# Redesigning a minibinder against a Vibrio conjugal transfer protein

The target was a conjugal transfer protein from Vibrio parahaemolyticus.

Target sequence: MRKSLLSLYVSTLVMGVIPMTSLMVSPAAYAASDADCSIWLCLPTGFPSGCDDAKSAFKQRIKKLKSPLPDFAGCLLKGAPIRGSEMSMKEGIAALMPDGRYIHDTDCKHYWDAPNDKWVWRPQGCVGTRYYVDTLMDSQPYGERFYYQR

Starting binder sequence: MKFRLEDLSKLENGGAAKAIDENGKAYPAPAQIEPNYVVLKSVIDGKLKKKKFKSIDELVKVVENGEEIEFEEV

The predicted pose of the binder on its target:
């Protein structure tokens, strides 16, 4: 009795390639290289229409503590006789203020103010730290400075 | 809108293809290789757009001949 039940189950598993098809999952989980490279175009333009995949790839990079942009050299068309413009980035930090302005090249930190026996924010009234990216094409600004949180 | 692809053999640096509009404005248009085609992508007029070529050879001919192209919405 156990032999015939095992034989039927083994035959069903062999004919049922369904588990194998479910194991063929997630080219989408690893397809981010195209979406990653699109961040170079989408981020400096504010992730406009058509940039949803690039925006998702960007968010995943930040969540995984990666650089906001992939290496641009890895996004080039290799072996083609056509060579194009160079893209690069510059990164920085800023303190976000309540009115939506940024004080660049400083964080927003909580400090002990010993004379007044209290904790204070520096710069005064800051909301939080933001990171930014400037994108360049041939060493010239492309698009706008993009701010994000880590 | 029509674009001319810049002849990139004259640039010293590698990079994306450069698409030039009627006003001479340059847009980065990096190429992506697929098994059976090549795709240029660029952000134009606030939208991500693409242009597909059947092969690298077709792309090279378009660039060398100075042919104008149009991008399509993604």
């Amino acid at each position: 009795m156990r032999k015939s039940l095992l034989s039927l189950y083994v035959s069903t598993l062999v004919m049922g390639v369904i588990p194998m098809t479910s194991l063929m999952v997630s080219p989408a989980a690893y397809a981010a290289s195209d979406a990653d490279c699109s961040i170079w175009l989408c981020l400096p333009t504010g992730f406009p229409s058509g940039c949803d995949d690039a925006k998702s790839a960007f968010k995943q990079r930040i969540k995984k503590l990666k650089s906001p942009l992939p290496d641009f050299a890895g996004c080039l068309l290799k072996g083609a006789p056509i060579r194009g413009s160079e893209m690069s980035m510059k990164e920085g930090i800023a303190a976000l203020m309540p009115d939506g302005r940024y004080i660049h090249d400083t964080d927003c930190k909580h400090y002990w103010d010993a004379p007044n026996d209290k904790w204070v924010w520096r710069p005064q009234g800051c909301v939080g730290t933001r990171y930014y990216v400037d994108t360049l094409m041939d060493s010239q600004p492309y698009g706008e400075r993009f701010y994000y949180q880590r | 809108m029509k674009f001319r692809l810049e002849d990139l053999s004259k640039l010293e640096n590698g990079g994306a293809a450069k698409a030039i509009d009627e006003n001479g404005k340059a847009y980065p248009a990096p190429a992506q290789i697929e098994p059976n085609y090549v795709v240029l992508k660029s952000v134009i007029d606030g939208k991500l757009k693409k242009k597909k070529f059947k092969s690298i050879d077709e792309l090279v001919k378009v660039v060398e001949n100075g042919e104008e192209i149009e991008f399509e919405e993604v």

All structures and changes in binding described here were predicted by a computational model, not measured.

## 1. G46->E/L48->A

The binder variant G46->E/L48->A was predicted to reduce affinity relative to the starting design. Binder L48, on the fifth strand, had rested against target C42, G50 and C51 and formed a backbone hydrogen bond with S49. The binder's loop residue G46 had only grazed target P48 and S49.

The variant could not be placed reliably on the target. Alanine removes most of leucine's nonpolar surface, and glutamate restricts a loop that glycine leaves flexible, so either substitution could have been responsible. The starting design remained the incumbent, the best so far.

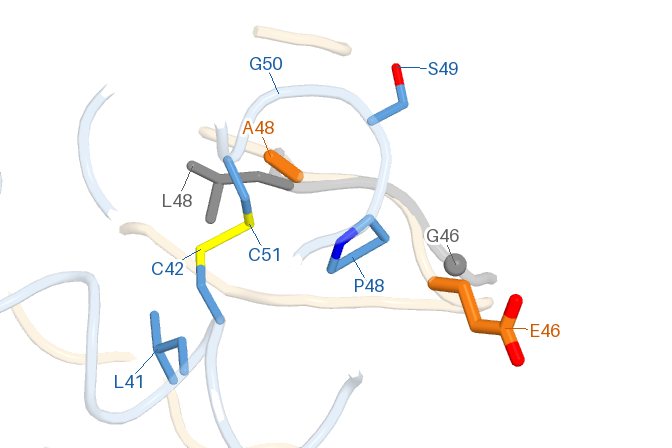
L48->A and G46->E laid onto the earlier pose near target C42, P48, S49 and C51, with old side chains gray, new ones orange and target residues blue. Only one of the repeated predictions is pictured each time, with dashes for its possible hydrogen bonds; the text counts only contacts that most of the models share.

## 2. P30->H

Compared with the incumbent, the P30->H variant was predicted to bind tighter. On the binder's third strand, proline had leaned on L41 of a target helix. Histidine kept that contact, reached target C37 and hydrogen-bonded to D34, suggesting that there was room for a longer side chain.

The pose also shifted. Binder K18, K41 and V43 gained contacts with target M137, S38 and C42, respectively, while binder L8 and E12 let go of the target loop around R83. P30->H was carried forward.

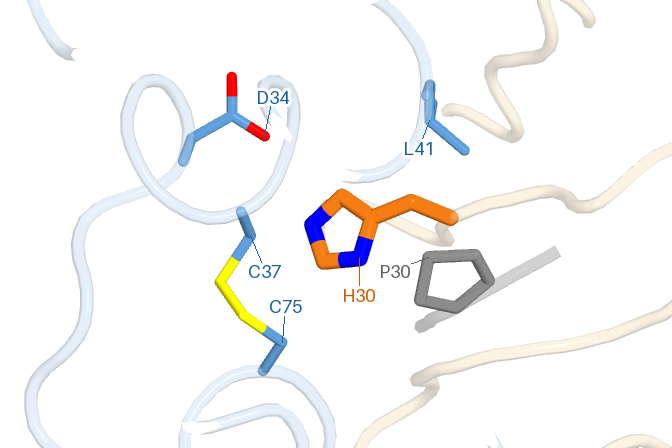
P30->H with target D34, C37, L41 and C75.

## 3. A16->P/A26->E

The modelled interaction with the target suffered badly with A16->P/A26->E. Binder A16, on the second strand, had touched target F72, and binder A26 had sat at the fringe of target M137 and Y142.

No dependable pose emerged. Proline lacks a backbone NH and often disrupts strands, while glutamate may have brought an unwelcome charge near largely nonpolar residues. Neither explanation was tested separately, and both substitutions were dropped.

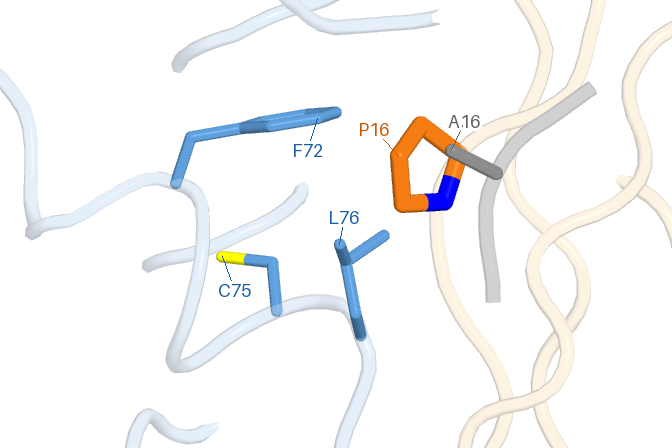
A16->P laid onto the earlier pose, beside target F72, C75 and L76.

## 4. G15->L/L48->W

As far as predicted binding went, G15->L/L48->W was highly detrimental. The binder's loop residue G15 had brushed target C75 and L76, while binder L48 had paired with the backbone of target S49 and lain against G50. Both replacements added considerable bulk, so crowding was plausible, but the variant's placement was too uncertain to show it. The incumbent stayed.

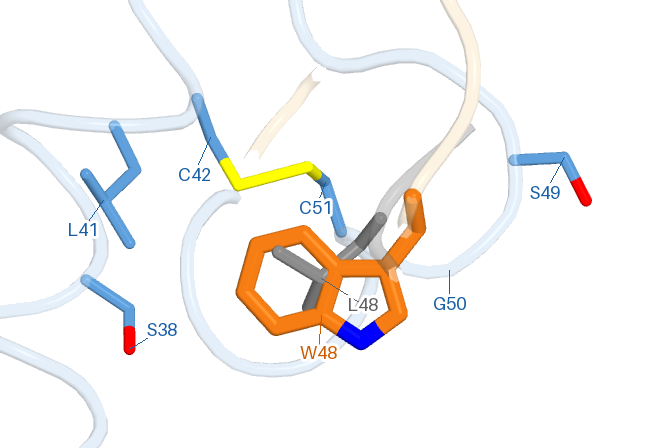
L48->W with target L41, C42, S49, G50 and C51.

## 5. S9->E/A26->M

S9->E/A26->M left the binder's computed hold on the target far looser than the incumbent's. Binder S9, in a loop, had made no consistent contact, and binder A26 had only skimmed target M137 and Y142. With so little to lose and no trustworthy structure for the new complex, the contacts did not explain the drop. Neither substitution was kept.

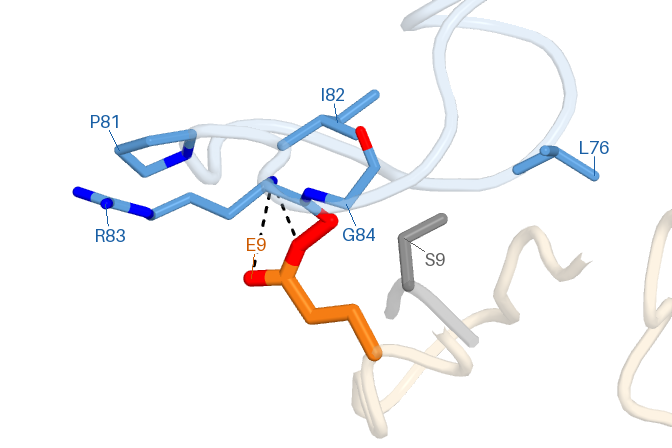
S9->E with target L76, P81, I82, R83 and G84.

## 6. G15->L

On its own, G15->L was classified by the prediction as strongly affinity-reducing. The binder's glycine had made only glancing contact with target C75 and L76, and with leucine there the binding geometry became uncertain.

This substitution was thus enough for a large loss, so variant 4 said little about L48->W. Glycine fits tight spaces and adopts backbone angles that other residues resist, and this loop may have needed either property. G15 was retained.

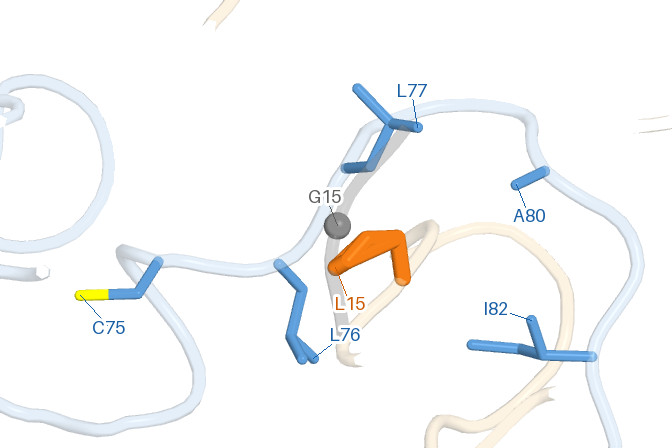
G15->L with target C75, L76, L77, A80 and I82.

## 7. G15->L/Q32->R

Set against the incumbent, G15->L/Q32->R was expected to bind far more weakly. Binder Q32, on the third strand, had lain against target D34, where a positive charge might be welcome. The model gave no convincing arrangement in which to check this, however. Since G15->L had already done great harm alone, the arginine's own effect was unreadable, and the pair was discarded.

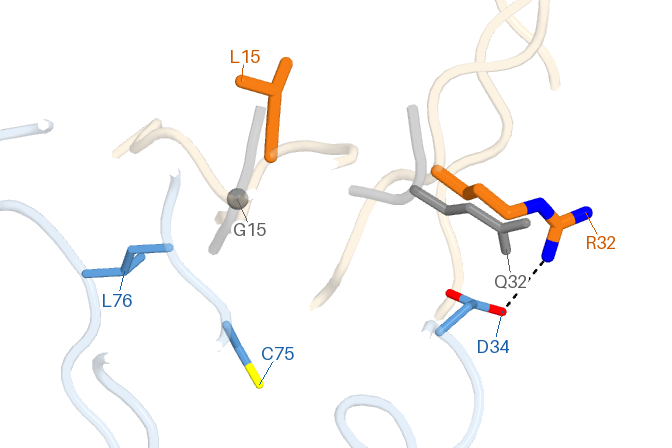
G15->L and Q32->R with target D34, C75 and L76.

## 8. L8->D/H30->M

The predicted interaction benefited from L8->D/H30->M. At binder position 30, methionine gave up histidine's hydrogen bond to target D34, kept C37 and L41, and extended to W40 and F72. A flexible, nonpolar chain seemed well suited to this aromatic patch, and binder Q32 took over hydrogen bonding to target D34.

In the binder loop where L8 had lost steady contact, D8 formed a backbone hydrogen bond with target R83 and touched G84, despite lying near the like charge of D138. The comparison could not divide the credit, and both substitutions entered the incumbent.

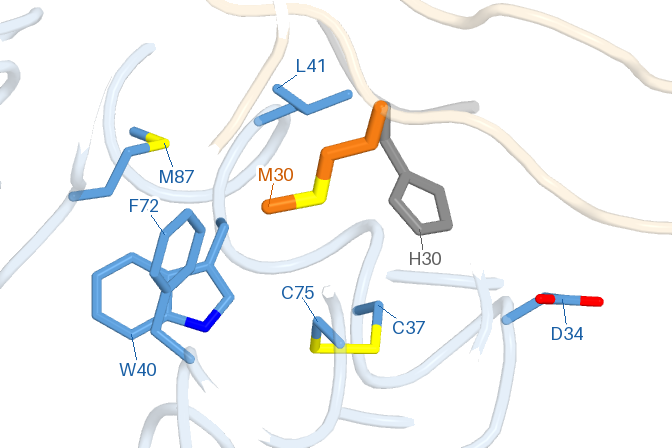
H30->M with target D34, C37, W40, L41 and F72.

## 9. P28->A/Q32->R

For computed binding to the target, P28->A/Q32->R was beneficial. On the binder's third strand, A28 lost proline's contacts with target L41 and M137 but kept M87 and Y142. It also gained a backbone hydrogen bond to Y142, possibly because removing proline freed an NH.

Binder R32 replaced glutamine's hydrogen bond to target D34 with a salt bridge and hydrogen-bonded to the backbone of target A32. Binder K41 formed a salt bridge with D34 too, giving that acid further positive company. Either substitution could have driven the gain, and both were carried forward.

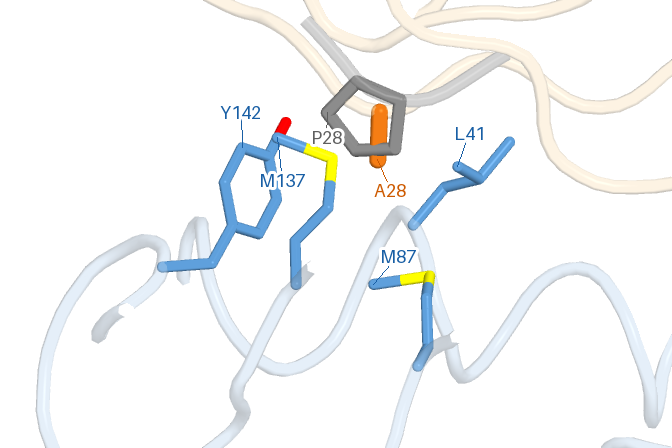
P28->A with target L41, M87, M137 and Y142.

## 10. D8->L

The reversion D8->L left the modelled grip much looser. In the incumbent, binder D8 now only grazed target R83, and leucine did the same. Elsewhere, binder M30 lost target C37 and binder L59 lost target I82, while binder D7 met target G84 and S85, close to the like charge of D138.

This isolated a preference for aspartate over leucine that direct contacts did not explain. An effect on the loop's shape was one possibility. D8 stayed.

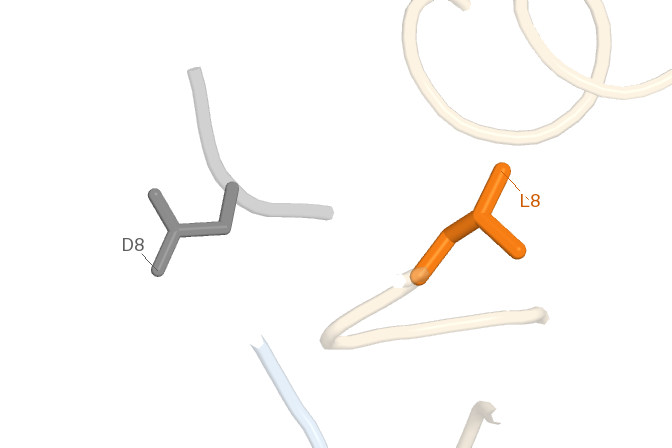
D8->L with the old binder laid onto the new pose and no target residue close enough to draw.

## 11. S42->F

S42->F came out as strongly affinity-reducing in the prediction. Serine, on the binder's fourth strand, had scarcely reached target L41, and phenylalanine made no more of that contact. The interface offered no explanation, although a large ring might have disturbed the strand between binder K41 and V43, both of which engaged the target. The substitution was rejected.

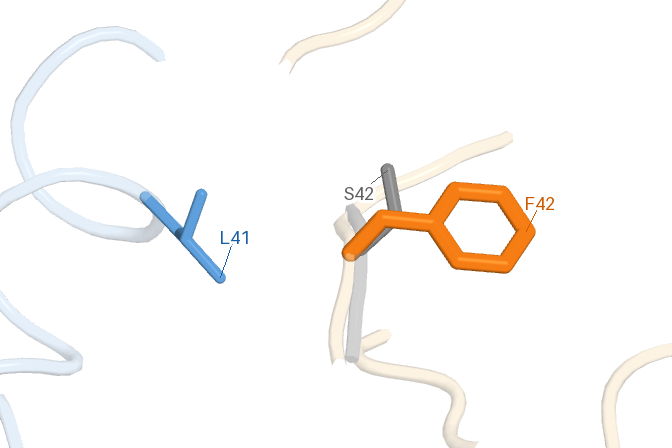
S42->F beside target L41.

## 12. S42->M/K47->S

Relative to the incumbent, S42->M/K47->S was predicted to bind more weakly. Binder M42 stayed at the margin of target L41, while binder S47 settled against target S49, which lysine had only brushed. Binder V43 lost its contact with target C42.

The result fitted a dislike of bulk at position 42, though removing the lysine could also have mattered. The incumbent was unchanged.

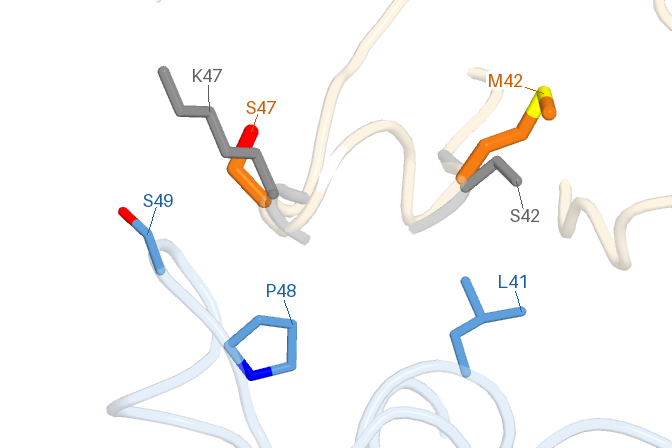
K47->S and S42->M with target L41, P48 and S49.

## 13. N13->Q/L48->Q

The computed interaction suffered heavily with N13->Q/L48->Q. In the binder loop, Q13 exchanged asparagine's faint contacts with target L76 and E86 for similarly faint ones between K78 and G84. Binder Q48 still met target G50 but lost the backbone hydrogen bond to S49.

Loosening that backbone pairing was a plausible cause, although the loop substitution could have shared the blame. Neither was adopted.

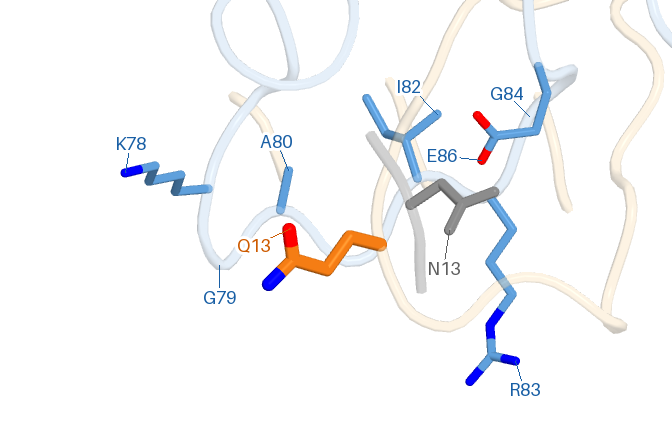
N13->Q with target K78, A80, I82, R83, G84 and E86.

## 14. V43->N

In terms of predicted binding, V43->N was severely detrimental. Valine, on the binder's fourth strand, had nestled against target L41, C42 and T45. Asparagine still touched L41 and hydrogen-bonded to its backbone and to T45, but lost C42. Binder L48 picked up contacts with target L41 and C42.

The new hydrogen bonds evidently did not compensate. Burying an amide means stripping away its water, and valine also favors strands more than asparagine does, so a compact nonpolar residue probably suited this spot better. V43 was kept.

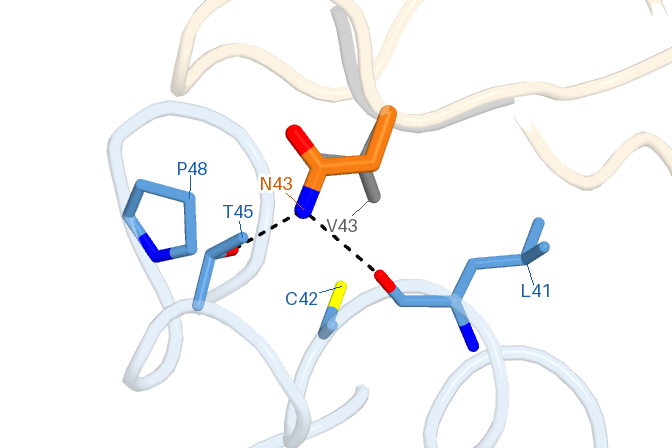
V43->N with the old binder laid onto the new pose, near target L41, C42, T45 and P48.

## 15. M30->Y/R32->N

M30->Y/R32->N left the expected hold on the target far looser. Binder M30 had been surrounded by target C37, W40, L41, F72 and C75, while binder R32 had engaged target D34 and the backbone of A32.

The model could not settle on a pose. A rigid tyrosine may have fitted poorly where methionine could bend, and the short, neutral asparagine could not form a salt bridge. Their effects were not separated, and both were dropped.

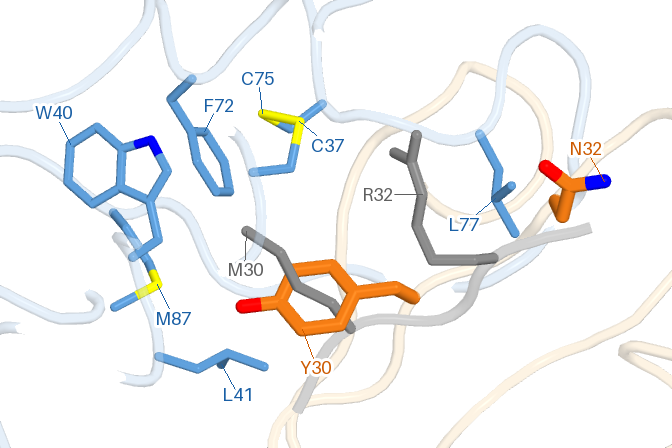
M30->Y and R32->N laid onto the earlier pose, with target C37, W40, L41, F72 and C75.

## 16. A16->H/R32->K

The prediction classed A16->H/R32->K as affinity-reducing. Binder H16 preserved alanine's contact with target F72 and its backbone bond to S85, adding M87, M137 and a backbone bond to G84. Binder K32 maintained the salt bridge with target D34 but lost the hydrogen bond to target A32.

Perhaps arginine's broad head group offered more than charge, or histidine was too polar for its neighbors. The pairing left that open, and the incumbent stood.

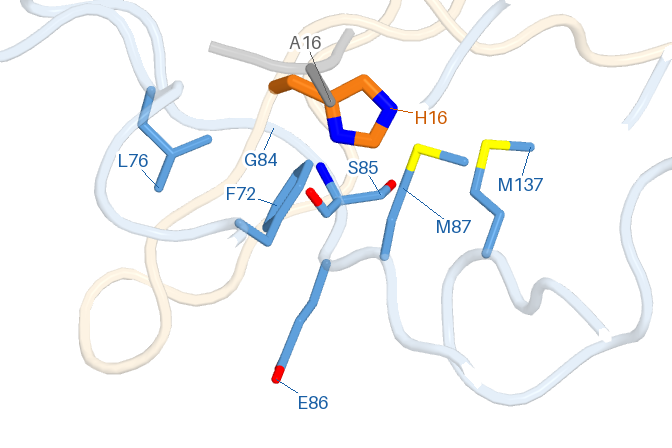
A16->H with target F72, G84, S85, M87 and M137.

## 17. L11->I/A16->L

Against the incumbent, L11->I/A16->L was modelled as binding tighter. Binder L16 lost the backbone bond to target S85 but spread across F72, S85, E86, M87 and M137. Binder I11 gave up leucine's contacts with target P81 and R83, and the binder's helix residues L59 and V60 also released that target loop. Meanwhile, binder N13 gained a backbone hydrogen bond with target L77 and contact with A80, and binder R32 reached target Y30.

Leucine filling a nonpolar patch was an appealing explanation, but L11->I may have contributed by rearranging its loop. Both were carried forward.

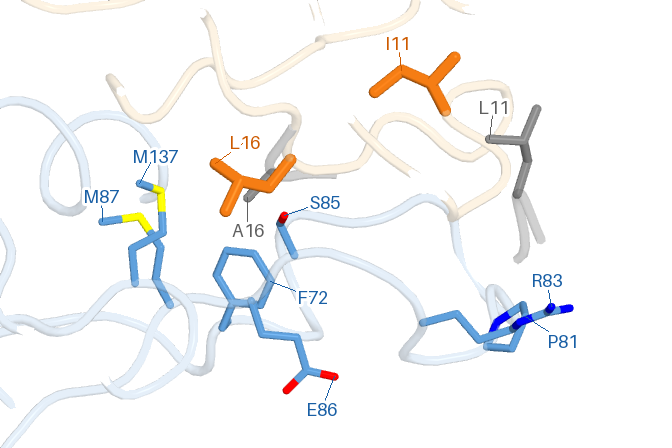
A16->L and L11->I with target F72, P81, R83, M87 and M137.

## 18. S9->N

The predicted interaction was essentially unaffected by S9->N. The binder's serine had lightly brushed target G84, and asparagine brushed S85 instead. Exchanging small polar residues at this peripheral loop position appeared to matter little, and the incumbent was retained.

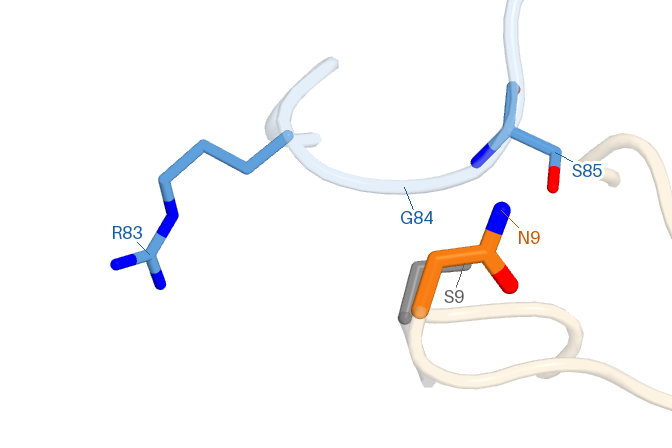
S9->N with target R83, G84 and S85.

## The final design and what the target wants

The best design was variant 17, predicted to bind far better than the start and with a confidently modelled interface. It carried L8->D/L11->I/A16->L/P28->A/P30->M/Q32->R.

Final binder sequence: MKFRLEDDSKIENGGLAKAIDENGKAYAAMARIEPNYVVLKSVIDGKLKKKKFKSIDELVKVVENGEEIEFEEV

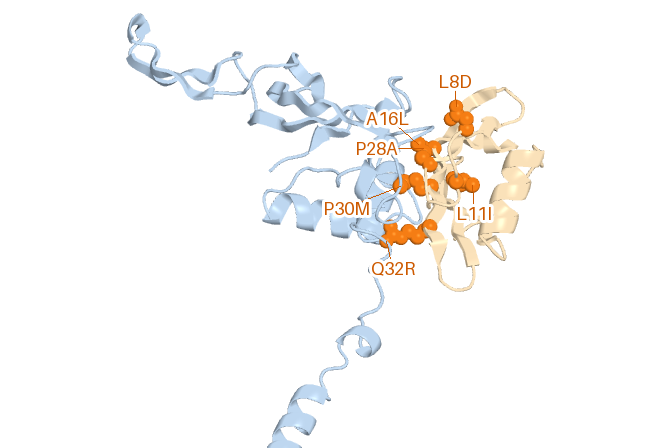
The whole final complex, with the target pale blue, the binder pale orange and side chains that differ from the start shown as orange spheres.

The predictions favored nonpolar side chains of suitable size at the heart of the interface. These were a flexible methionine at binder position 30 against target C37, W40, L41 and C75, leucine at binder position 16 against target F72, M87 and M137, and a compact valine at binder position 43 against target L41, C42 and T45. A small alanine at binder position 28 met target M87 and Y142.

Around that core, they favored positive charges facing the target's acids, with binder R32 and K41 at target D34 and binder K18 at target D138. Backbone hydrogen bonds tied binder N13, A28, I33 and L48 to target L77, Y142, Y30 and S49, respectively. Because the final substitutions arrived in pairs, they were best supported as combinations. Only binder D8 was checked alone, and it was strongly preferred to leucine despite making little contact.

The clearest things to avoid in the binder were leucine in place of G15 or D8, a bulky ring at position 42 and a polar amide at position 43. Paired substitutions also cast doubt on proline at 16, tyrosine at 30, and replacing A26, R32 or L48. Overall, the predictions favored extra nonpolar reach where the target had a patch to receive it, with residues such as binder G15 and S42 kept small.